# Mutating a minibinder against GTP cyclohydrolase 1

An exposed β-strand poses a particular chemical problem. Its backbone offers hydrogen bonds to any strand that lines up with it, but a binder must also accommodate the surrounding side chains, which here mixed hydrophobic groups with charges of both signs. The target was GTP cyclohydrolase 1 from Alphaproteobacteria, possibly just one domain of it, and the binder was an 89-residue miniprotein. All structures and binding effects described here were computed, and none was measured.

Target sequence: MAPHESAAFFDADRDQVEETGEVVSPDNVVPIKGPEQPNRTEAEAAVKTLIAYTGEDAERPGVIETPKRVVKAFDEWFGGYQIDADTLLSKTFDEVEGYQDMVLLRDVPFHSHCEHHMAPIVGKAHVAYMPRGRVVGISKLARVVDAFARRFQIQERMTQEVAQTIDRVLQPAGVAVVIEAEHHCMTTRGIHTHGTVMHTKHLSGVFLEDPNLRREFFDALR

Starting binder: MLLVFYISLAAGPNVQYYGFKLRRFLLRRLREAGFDPRIVIVYDARYADEDLPPDTEDMVNYIDPDGNVRYVSPEEIYDIALDELRRNR

This is the structural model for those sequences.
Amino acid sequence: MAPHESAAFFDADRDQVEETGEVVSPDNVVPIKGPEQPNRTEAEAAVKTLIAYTGEDAERPGVIETPKRVVKAFDEWFGGYQIDADTLLSKTFDEVEGYQDMVLLRDVPFHSHCEHHMAPIVGKAHVAYMPRGRVVGISKLARVVDAFARRFQIQERMTQEVAQTIDRVLQPAGVAVVIEAEHHCMTTRGIHTHGTVMHTKHLSGVFLEDPNLRREFFDALR
Amino acid sequence: MLLVFYISLAAGPNVQYYGFKLRRFLLRRLREAGFDPRIVIVYDARYADEDLPPDTEDMVNYIDPDGNVRYVSPEEIYDIALDELRRNR
Repeated sequence: MAPHESAAFFDADRDQVEETGEVVSPDNVVPIKGPEQPNRTEAEAAVKTLIAYTGEDAERPGVIETPKRVVKAFDEWFGGYQIDADTLLSKTFDEVEGYQDMVLLRDVPFHSHCEHHMAPIVGKAHVAYMPRGRVVGISKLARVVDAFARRFQIQERMTQEVAQTIDRVLQPAGVAVVIEAEHHCMTTRGIHTHGTVMHTKHLSGVFLEDPNLRREFFDALR
Repeated sequence: MLLVFYISLAAGPNVQYYGFKLRRFLLRRLREAGFDPRIVIVYDARYADEDLPPDTEDMVNYIDPDGNVRYVSPEEIYDIALDELRRNR
């Protein structure tokens, strides 16, 4: 009996549906709101202006295409504004009996940009929730992190946004989010060459109320 | 007693579903053996983009205590769990 159930453990029919159908779907794309978003040509001209402001020759062969490359990179780096994070978590499984303990995804890598100077924030996120009837595909947690990372950010706000999205959509018994990140806007003046890692966290529900669960969460991150 | 198992996301598109089935399988087997542990599955995103070796379809991407990804059967994980529980009696 058990070996037969173990063989069915990796049923291939279930492996192919959840992960391929949602990455970039019409339901996950939020139109940019507001009166005007500059077109690509306007964005490229602004980058050219910034290059010239530094004292560089903006027509020099090495940088003449840089405005186009920067705007294209911005499409990737800031694509999170087009993603509705709540929709990423909307498809759930009803596995109440099957999972009565925390769901934890650790070491999710992310790249973001600090809203103060547009400098990179590079780090990792650890995300847990205690299910209360609704469970989401684990890859969706990583995609929520990515959606908020791909914006101008403050690390504490990103931590809160990830946690609050999970809280709002899954209505779990609790959420725990920890972000560890290096902020590359730090100057090398004063010898900050050893990459300072900033830690932020957001705990709610049972992760605030149960010291044993909280300890188990942090222990699992080591 | 709490048992914590670390599983790499490199296990494919539905690794969480496999983690839920693994936990259910372990709980059933360990209860039949006279134990009633808590089991937590921790999913690790660090190796998510790595390809699976050939012939690992029925395997769990277990991360051992040394941090190495091993491709083991659910029965092997049950043996690990059982050994751990017996050492702590």

In the starting model, the binder's second strand paired with the target's, with backbone hydrogen bonds from binder Y43 to target L104 and R106, and from binder A45, just beyond the strand, to R106. The binder's first helix lay against target Y99, V103, V135 and I138. Every mutation was made in the binder, and each mutant was compared with the incumbent, the best design up to that point.

## L to E at position 2, K to I at position 21

With L to E at position 2 and K to I at position 21, predicted binding fell sharply. No reliable model of the complex emerged. Binder L2, in a loop, had touched target E216, so a glutamate there may have been repelled. Helical K21 had made no consistent contact, and the two effects could not be separated.

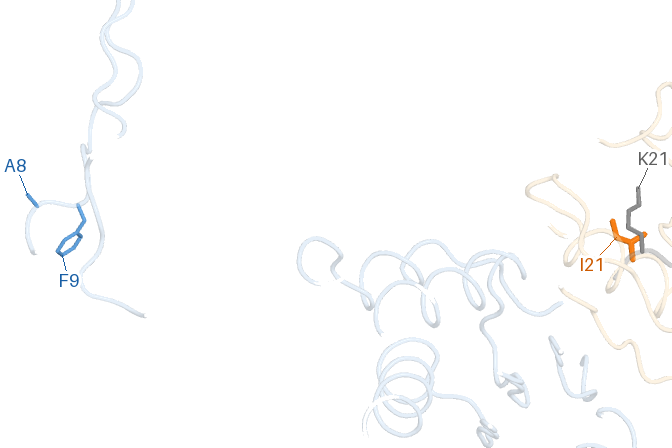
K to I at position 21 near target A8 and F9, with the old side chain gray, the new one orange and target residues blue. Dashes in these pictures mark polar contacts in a single prediction; the text follows the consensus of the predictions, so the two can differ.

## Y to W at position 6, R to G at position 24

For predicted binding, Y to W at position 6 with R to G at position 24 was strongly detrimental. The binder could not be placed with confidence. Its Y6, on the first strand, had rested against target R106, where tryptophan may have been too bulky. R24 had no regular target partner, but glycine could have destabilized its helix.

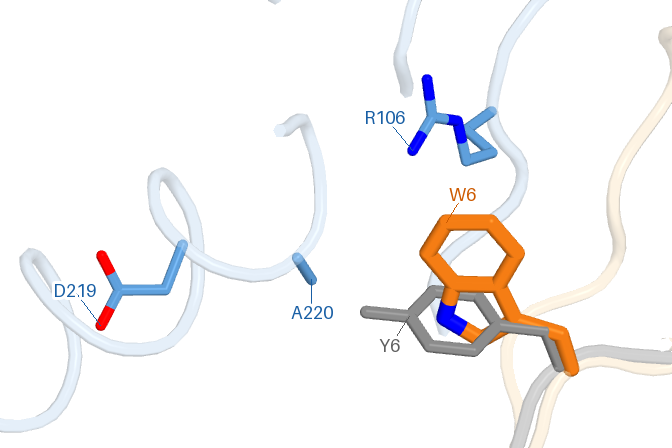
Y to W at position 6, with target R106, D219 and A220.

## Y to L at position 17, Y to F at position 43

Once Y to L at position 17 and Y to F at position 43 were made, binding was predicted to be better. The binder shifted, and helical L17 grazed target E95, whereas the tyrosine had lacked a consistent contact. Binder F43 kept the backbone pairing and the contacts with target L105 and I138. Removing a hydroxyl may have suited these hydrophobic neighbors, although neither mutation was tested alone. Both were carried forward.

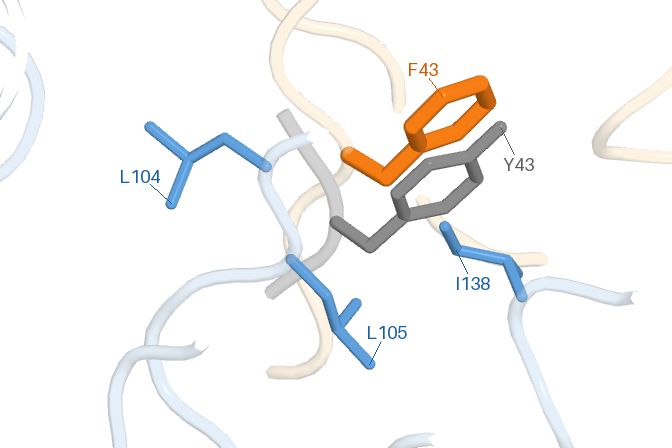
Y to F at position 43, with target L104, L105 and I138.

## F to R at position 20

With F to R at position 20, the binder appeared in the model to bind less tightly. The ring had projected from the first helix onto target V103 and V135, whereas arginine only brushed target E95. In the altered arrangement, binder R23 gained a salt bridge to target D101, but binder Q16 left target G137. The new ion pair apparently did not repay the lost hydrophobic contact, and F20 stayed.

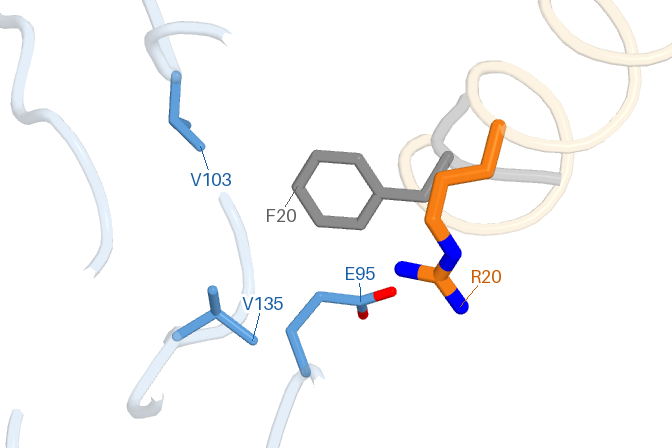
F to R at position 20, with target E95, V103 and V135.

## S to Y at position 8

Making S to Y at position 8 raised predicted binding. Serine, on the first strand, had made no lasting contact. Tyrosine reached target R106 and A220 and hydrogen-bonded to the A220 backbone, probably because it combined a long, flat surface with a polar tip.

The binder also resettled: its Y6 moved from target R106 to E216 and D219, its V4 replaced L2 against E216, and its L9 left target I138. This mutant became the incumbent.

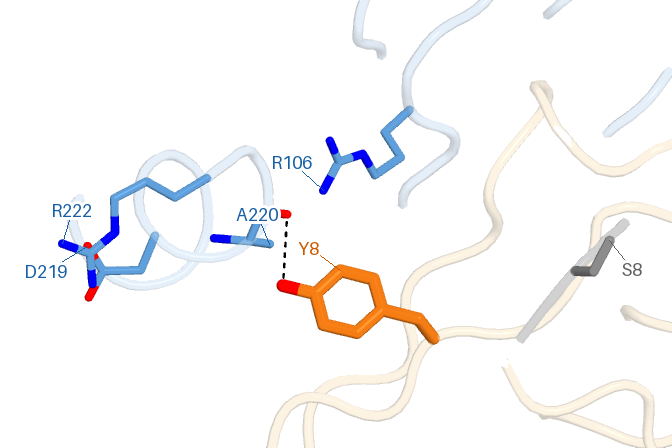
S to Y at position 8, with the old binder laid onto the new pose beside target R106, D219, A220 and R222.

## M to G at position 59, V to Y at position 60

As far as predicted binding went, M to G at position 59 with V to Y at position 60 was beneficial. Neither the loop position 59 nor position 60 on the third strand engaged the target, before or after, so contacts did not explain the gain. An effect on the binder's own fold was possible. Both mutations were retained.

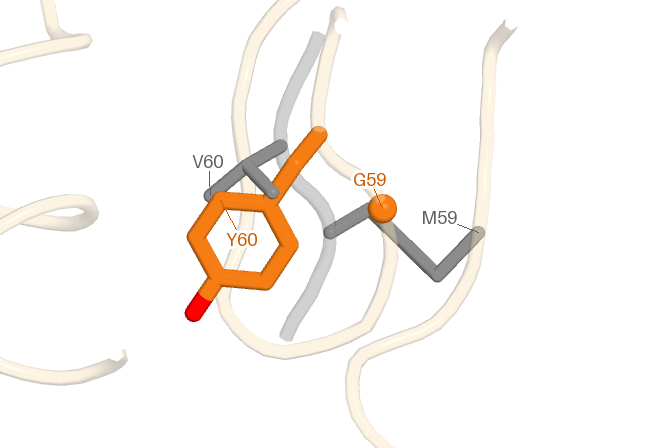
M to G at position 59 and V to Y at position 60, with no target residue close enough to draw.

## R to K at position 23

After R to K at position 23, binding was expected to be comparable. Arginine, on the first helix, had lain against target D101 and formed a salt bridge with it. Lysine preserved the bridge and added a hydrogen bond to target Y99, suggesting that either cation could serve. The incumbent kept R23.

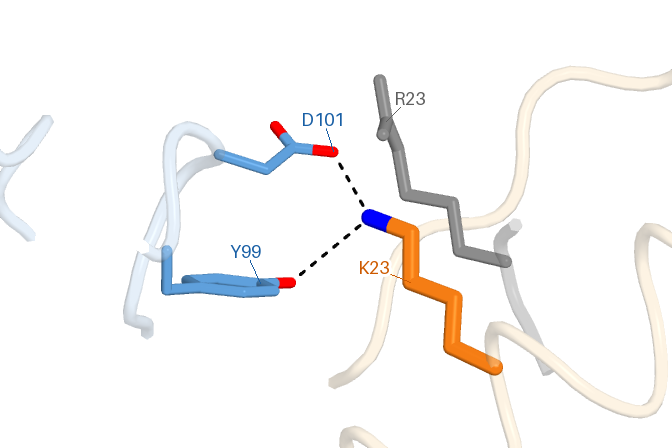
R to K at position 23, with target Y99 and D101.

## Q to L at position 16

With Q to L at position 16, the modelled binder appeared to hold the target less tightly. This helical glutamine had touched target F93, G137 and I138 while hydrogen-bonding to the backbone of V136 and I138. Leucine found hydrophobic company in target F10, V103, V135 and I138, but its side chain could form no hydrogen bonds. Satisfying that loop backbone seemed to matter more, and the mutation was dropped.

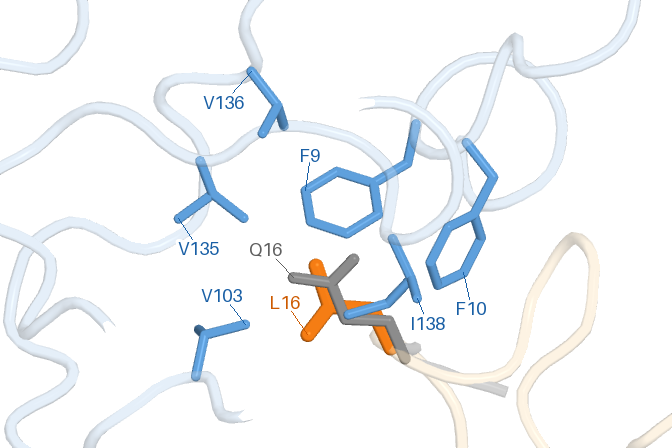
Q to L at position 16, with the old binder laid onto the new pose near target F10, V103, V135, V136 and I138.

## V to L at position 15

Making V to L at position 15 lowered predicted binding greatly. Valine, on the first helix, had only skimmed target I138, and leucine lost even that. Binder L17 gained target V135, but binder Y6, Y8 and Q16 lost target E216, A220 and F93, respectively. The longer side chain may have disturbed how the whole binder sat, and V15 was kept.

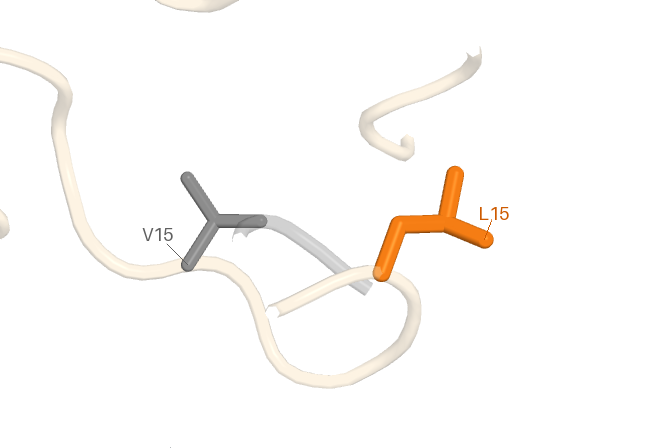
V to L at position 15, with the old binder laid onto the new pose and no target residue close enough to draw.

## V to S at position 42, F to Y at position 43

The pairing of V to S at position 42 with F to Y at position 43 was predicted to be highly detrimental. It yielded no dependable binding geometry. On the pairing strand, V42 had touched target R106, and F43 had covered target L104, L105 and I138. Because the starting binder had accommodated Y43, suspicion fell more on serine, which is smaller, more polar and a weaker strand former than valine, though this remained an inference.

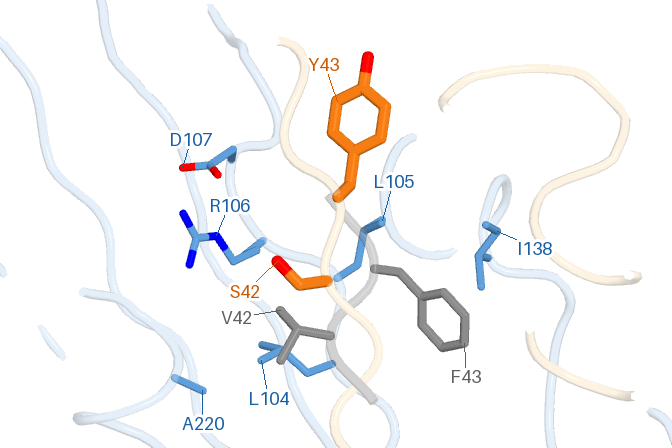
V to S at position 42 and F to Y at position 43, with target L104, L105, R106 and I138.

## F to G at position 43, R to H at position 46

Once F to G at position 43 and R to H at position 46 were made, binding was expected to be much poorer. Glycine kept the backbone hydrogen bonds but gave up the side-chain contacts with target L104, L105 and I138. In the following loop, histidine still touched target D107 but lacked arginine's salt bridge to it. The binder moved, and its Y6, Y8 and Q16 lost contacts too. Strand pairing alone seemed insufficient.

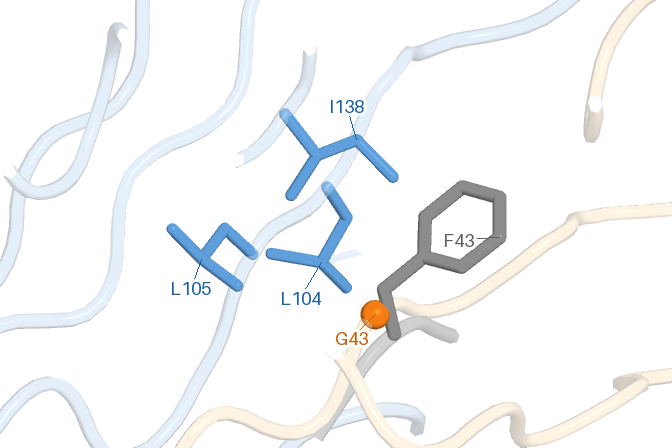
F to G at position 43, with target L104, L105 and I138.

## Y to R at position 6

With Y to R at position 6, the binder appeared in the prediction to bind more weakly. Tyrosine had spread across target E216, D219 and A220, whereas arginine retained only A220. A cation might look ideal beside these acids, but no salt bridge formed. The ring's fit against the target helix was probably worth more, so Y6 remained.

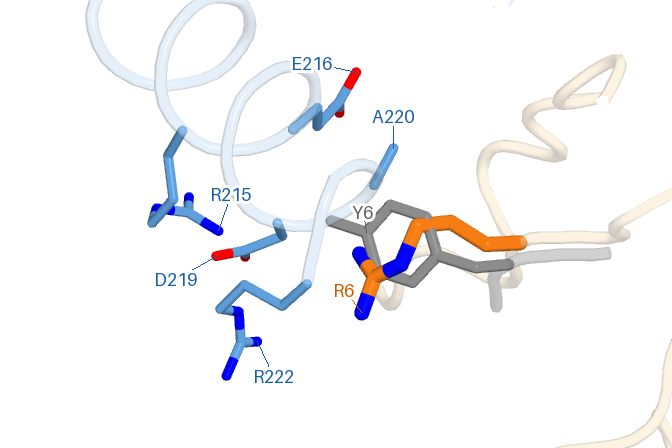
Y to R at position 6, with target R215, E216, D219 and A220.

## I to L at position 39, A to E at position 45

With I to L at position 39 and A to E at position 45, predicted binding went down. On the second strand, either residue at position 39 made only glancing contact with target D101. Glutamate kept alanine's backbone hydrogen bond and its contacts with target L105 and V108, but a charge beside those hydrophobic groups may have been costly. Binder Q16 also lost target F93, and binder R46 fitted less closely against target D107. Neither mutation was kept.

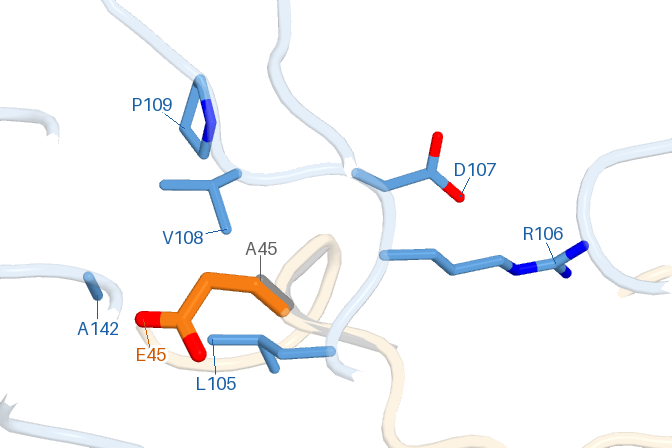
A to E at position 45, with target L105, R106, D107 and V108.

## Y to E at position 8, L to A at position 17

In terms of computed binding, Y to E at position 8 with L to A at position 17 was detrimental. Glutamate formed a salt bridge with target R106 but surrendered both the contact and the hydrogen bond with target A220. Alanine no longer reached target V96, which leucine had touched in the incumbent. The added ion pair apparently could not offset the combined losses.

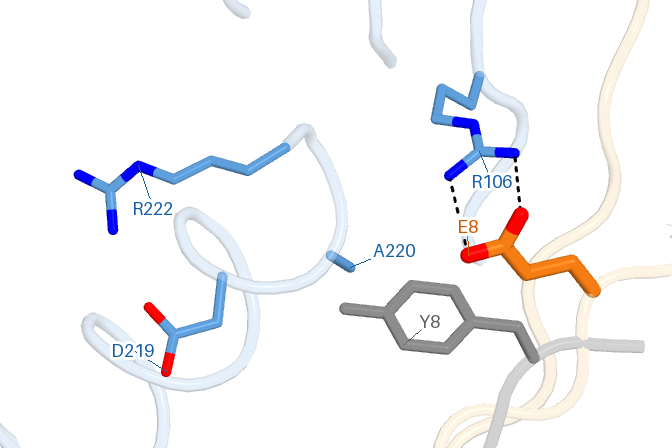
Y to E at position 8, with target R106, D219, A220 and R222.

## V to M at position 42

After V to M at position 42, binding was predicted to be far poorer. The calculation gave no trustworthy complex. Valine had sat against target R106, and this time it was the only residue changed. Since methionine is also hydrophobic, and the serine-containing mutant had fared similarly, the position probably needed valine's compact, β-branched shape.

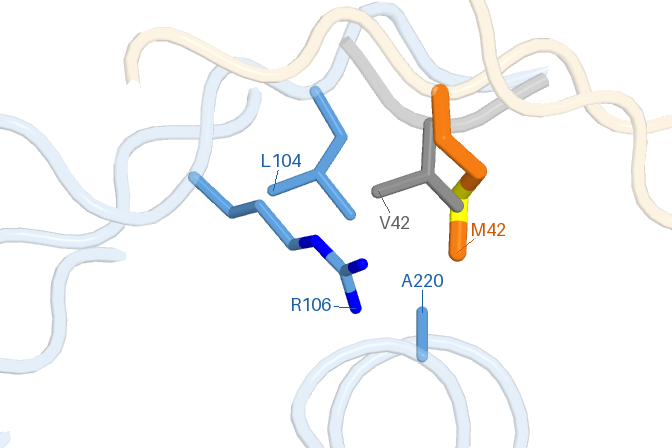
V to M at position 42, with target L104, R106 and A220.

## F to R at position 20, R to E at position 86

With F to R at position 20 and R to E at position 86, the modelled binder appeared to bind much less tightly. F20 had by now settled on target V96 and Y99. Arginine kept Y99 and bridged to target E95 but lost V96, while binder R24 gained a bridge to target E97. Binder Y8 lost contact with target A220, and binder Q16 lost its hydrogen bond to target I138. Position 86, on the second helix, stayed clear of the target, and its share was unknown.

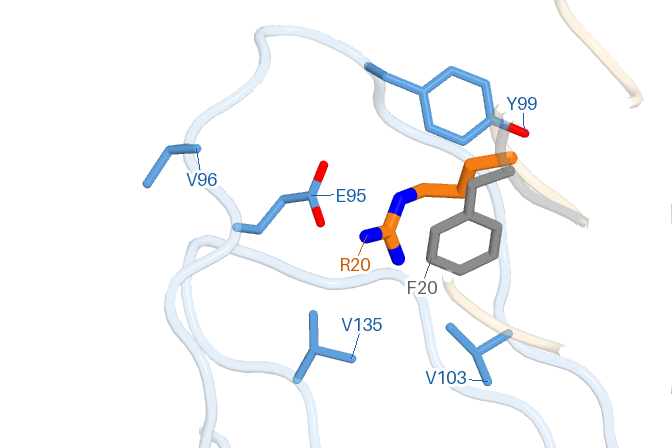
F to R at position 20, with target E95, V96, Y99, V103 and V135.

## N to Y at position 61, R to E at position 86

Making N to Y at position 61 and R to E at position 86 cut predicted binding steeply. Neither position 61, on the third strand, nor position 86 engaged the target in either design. Binder Y6 lost target E216, but binder F20 and V40 gained contacts, so the interface offered no clear explanation. E86 had appeared in both this mutant and the preceding one, but never alone.

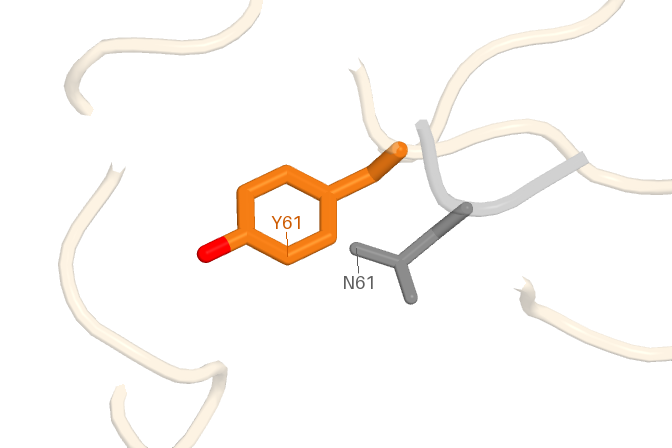
N to Y at position 61, with no target residue close enough to draw.

## L to F at position 17, R to W at position 46

For predicted binding, L to F at position 17 with R to W at position 46 was severely detrimental. Phenylalanine left target V96 and only brushed target I138. Residue 46 made a backbone hydrogen bond with target D107 and no longer placed a positive charge near target R106, but its salt bridge to D107 was gone. Binder Q16 and F43 also lost target F93 and L104, respectively. Either large ring may have spoiled the fit.

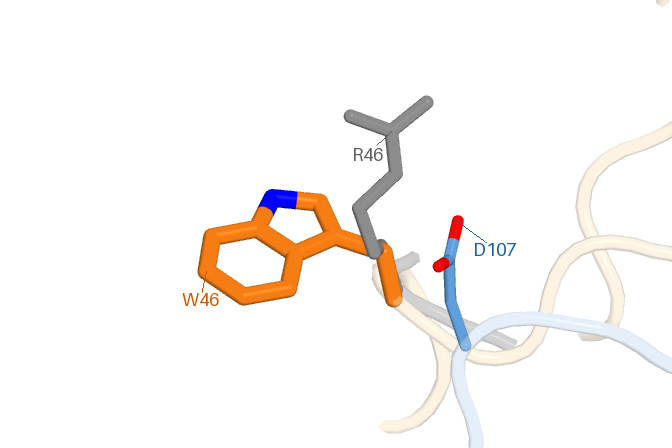
R to W at position 46, with target D107.

## The resulting binder and what the target favored

The best design was the incumbent established by the mutations at positions 59 and 60. It carried S to Y at position 8, Y to L at position 17, Y to F at position 43, M to G at position 59 and V to Y at position 60. Its interface was modelled with confidence, and its predicted binding was far better than that of the starting binder.

Final binder: MLLVFYIYLAAGPNVQLYGFKLRRFLLRRLREAGFDPRIVIVFDARYADEDLPPDTEDGYNYIDPDGNVRYVSPEEIYDIALDELRRNR

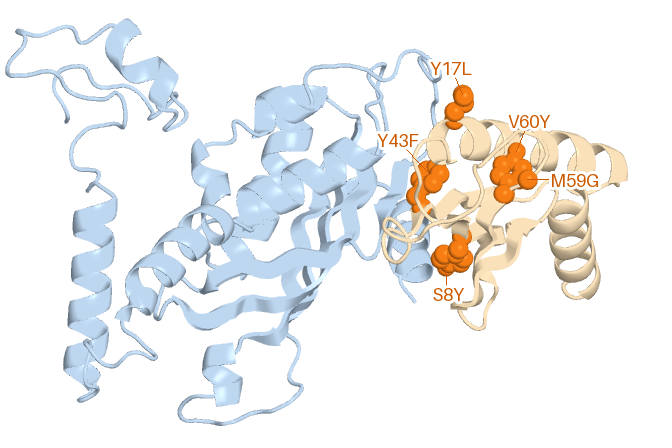
The whole final complex, with the target pale blue, the binder pale orange and side chains that differ from the start as orange spheres.

The predictions favored a strand paired with target L104 and R106 and supported by well-fitted side chains: compact V42 against target R106, aromatic F43 over target L104, L105 and I138, and small A45 beside target L105 and V108. On the binder's first strand, they favored tyrosines at positions 6 and 8 against the target helix bearing E216, D219 and A220. On its first helix, they favored valine at position 15, hydrogen-bonding Q16 against the backbone of target V136 and I138, and hydrophobic L17 and F20 around target V96 and Y99.

Charges complemented this core in the model. Arginine or lysine at binder position 23 paired with target D101, and binder R38, D44 and R46 formed salt bridges with target D101 and E216, R106, and D107, respectively. The evidence was firmest where mutations had been made singly. The predictions argued against trading the rings at positions 6 and 20, and probably 8, for charges, against removing the amide at position 16, and against lengthening the valines at positions 15 and 42.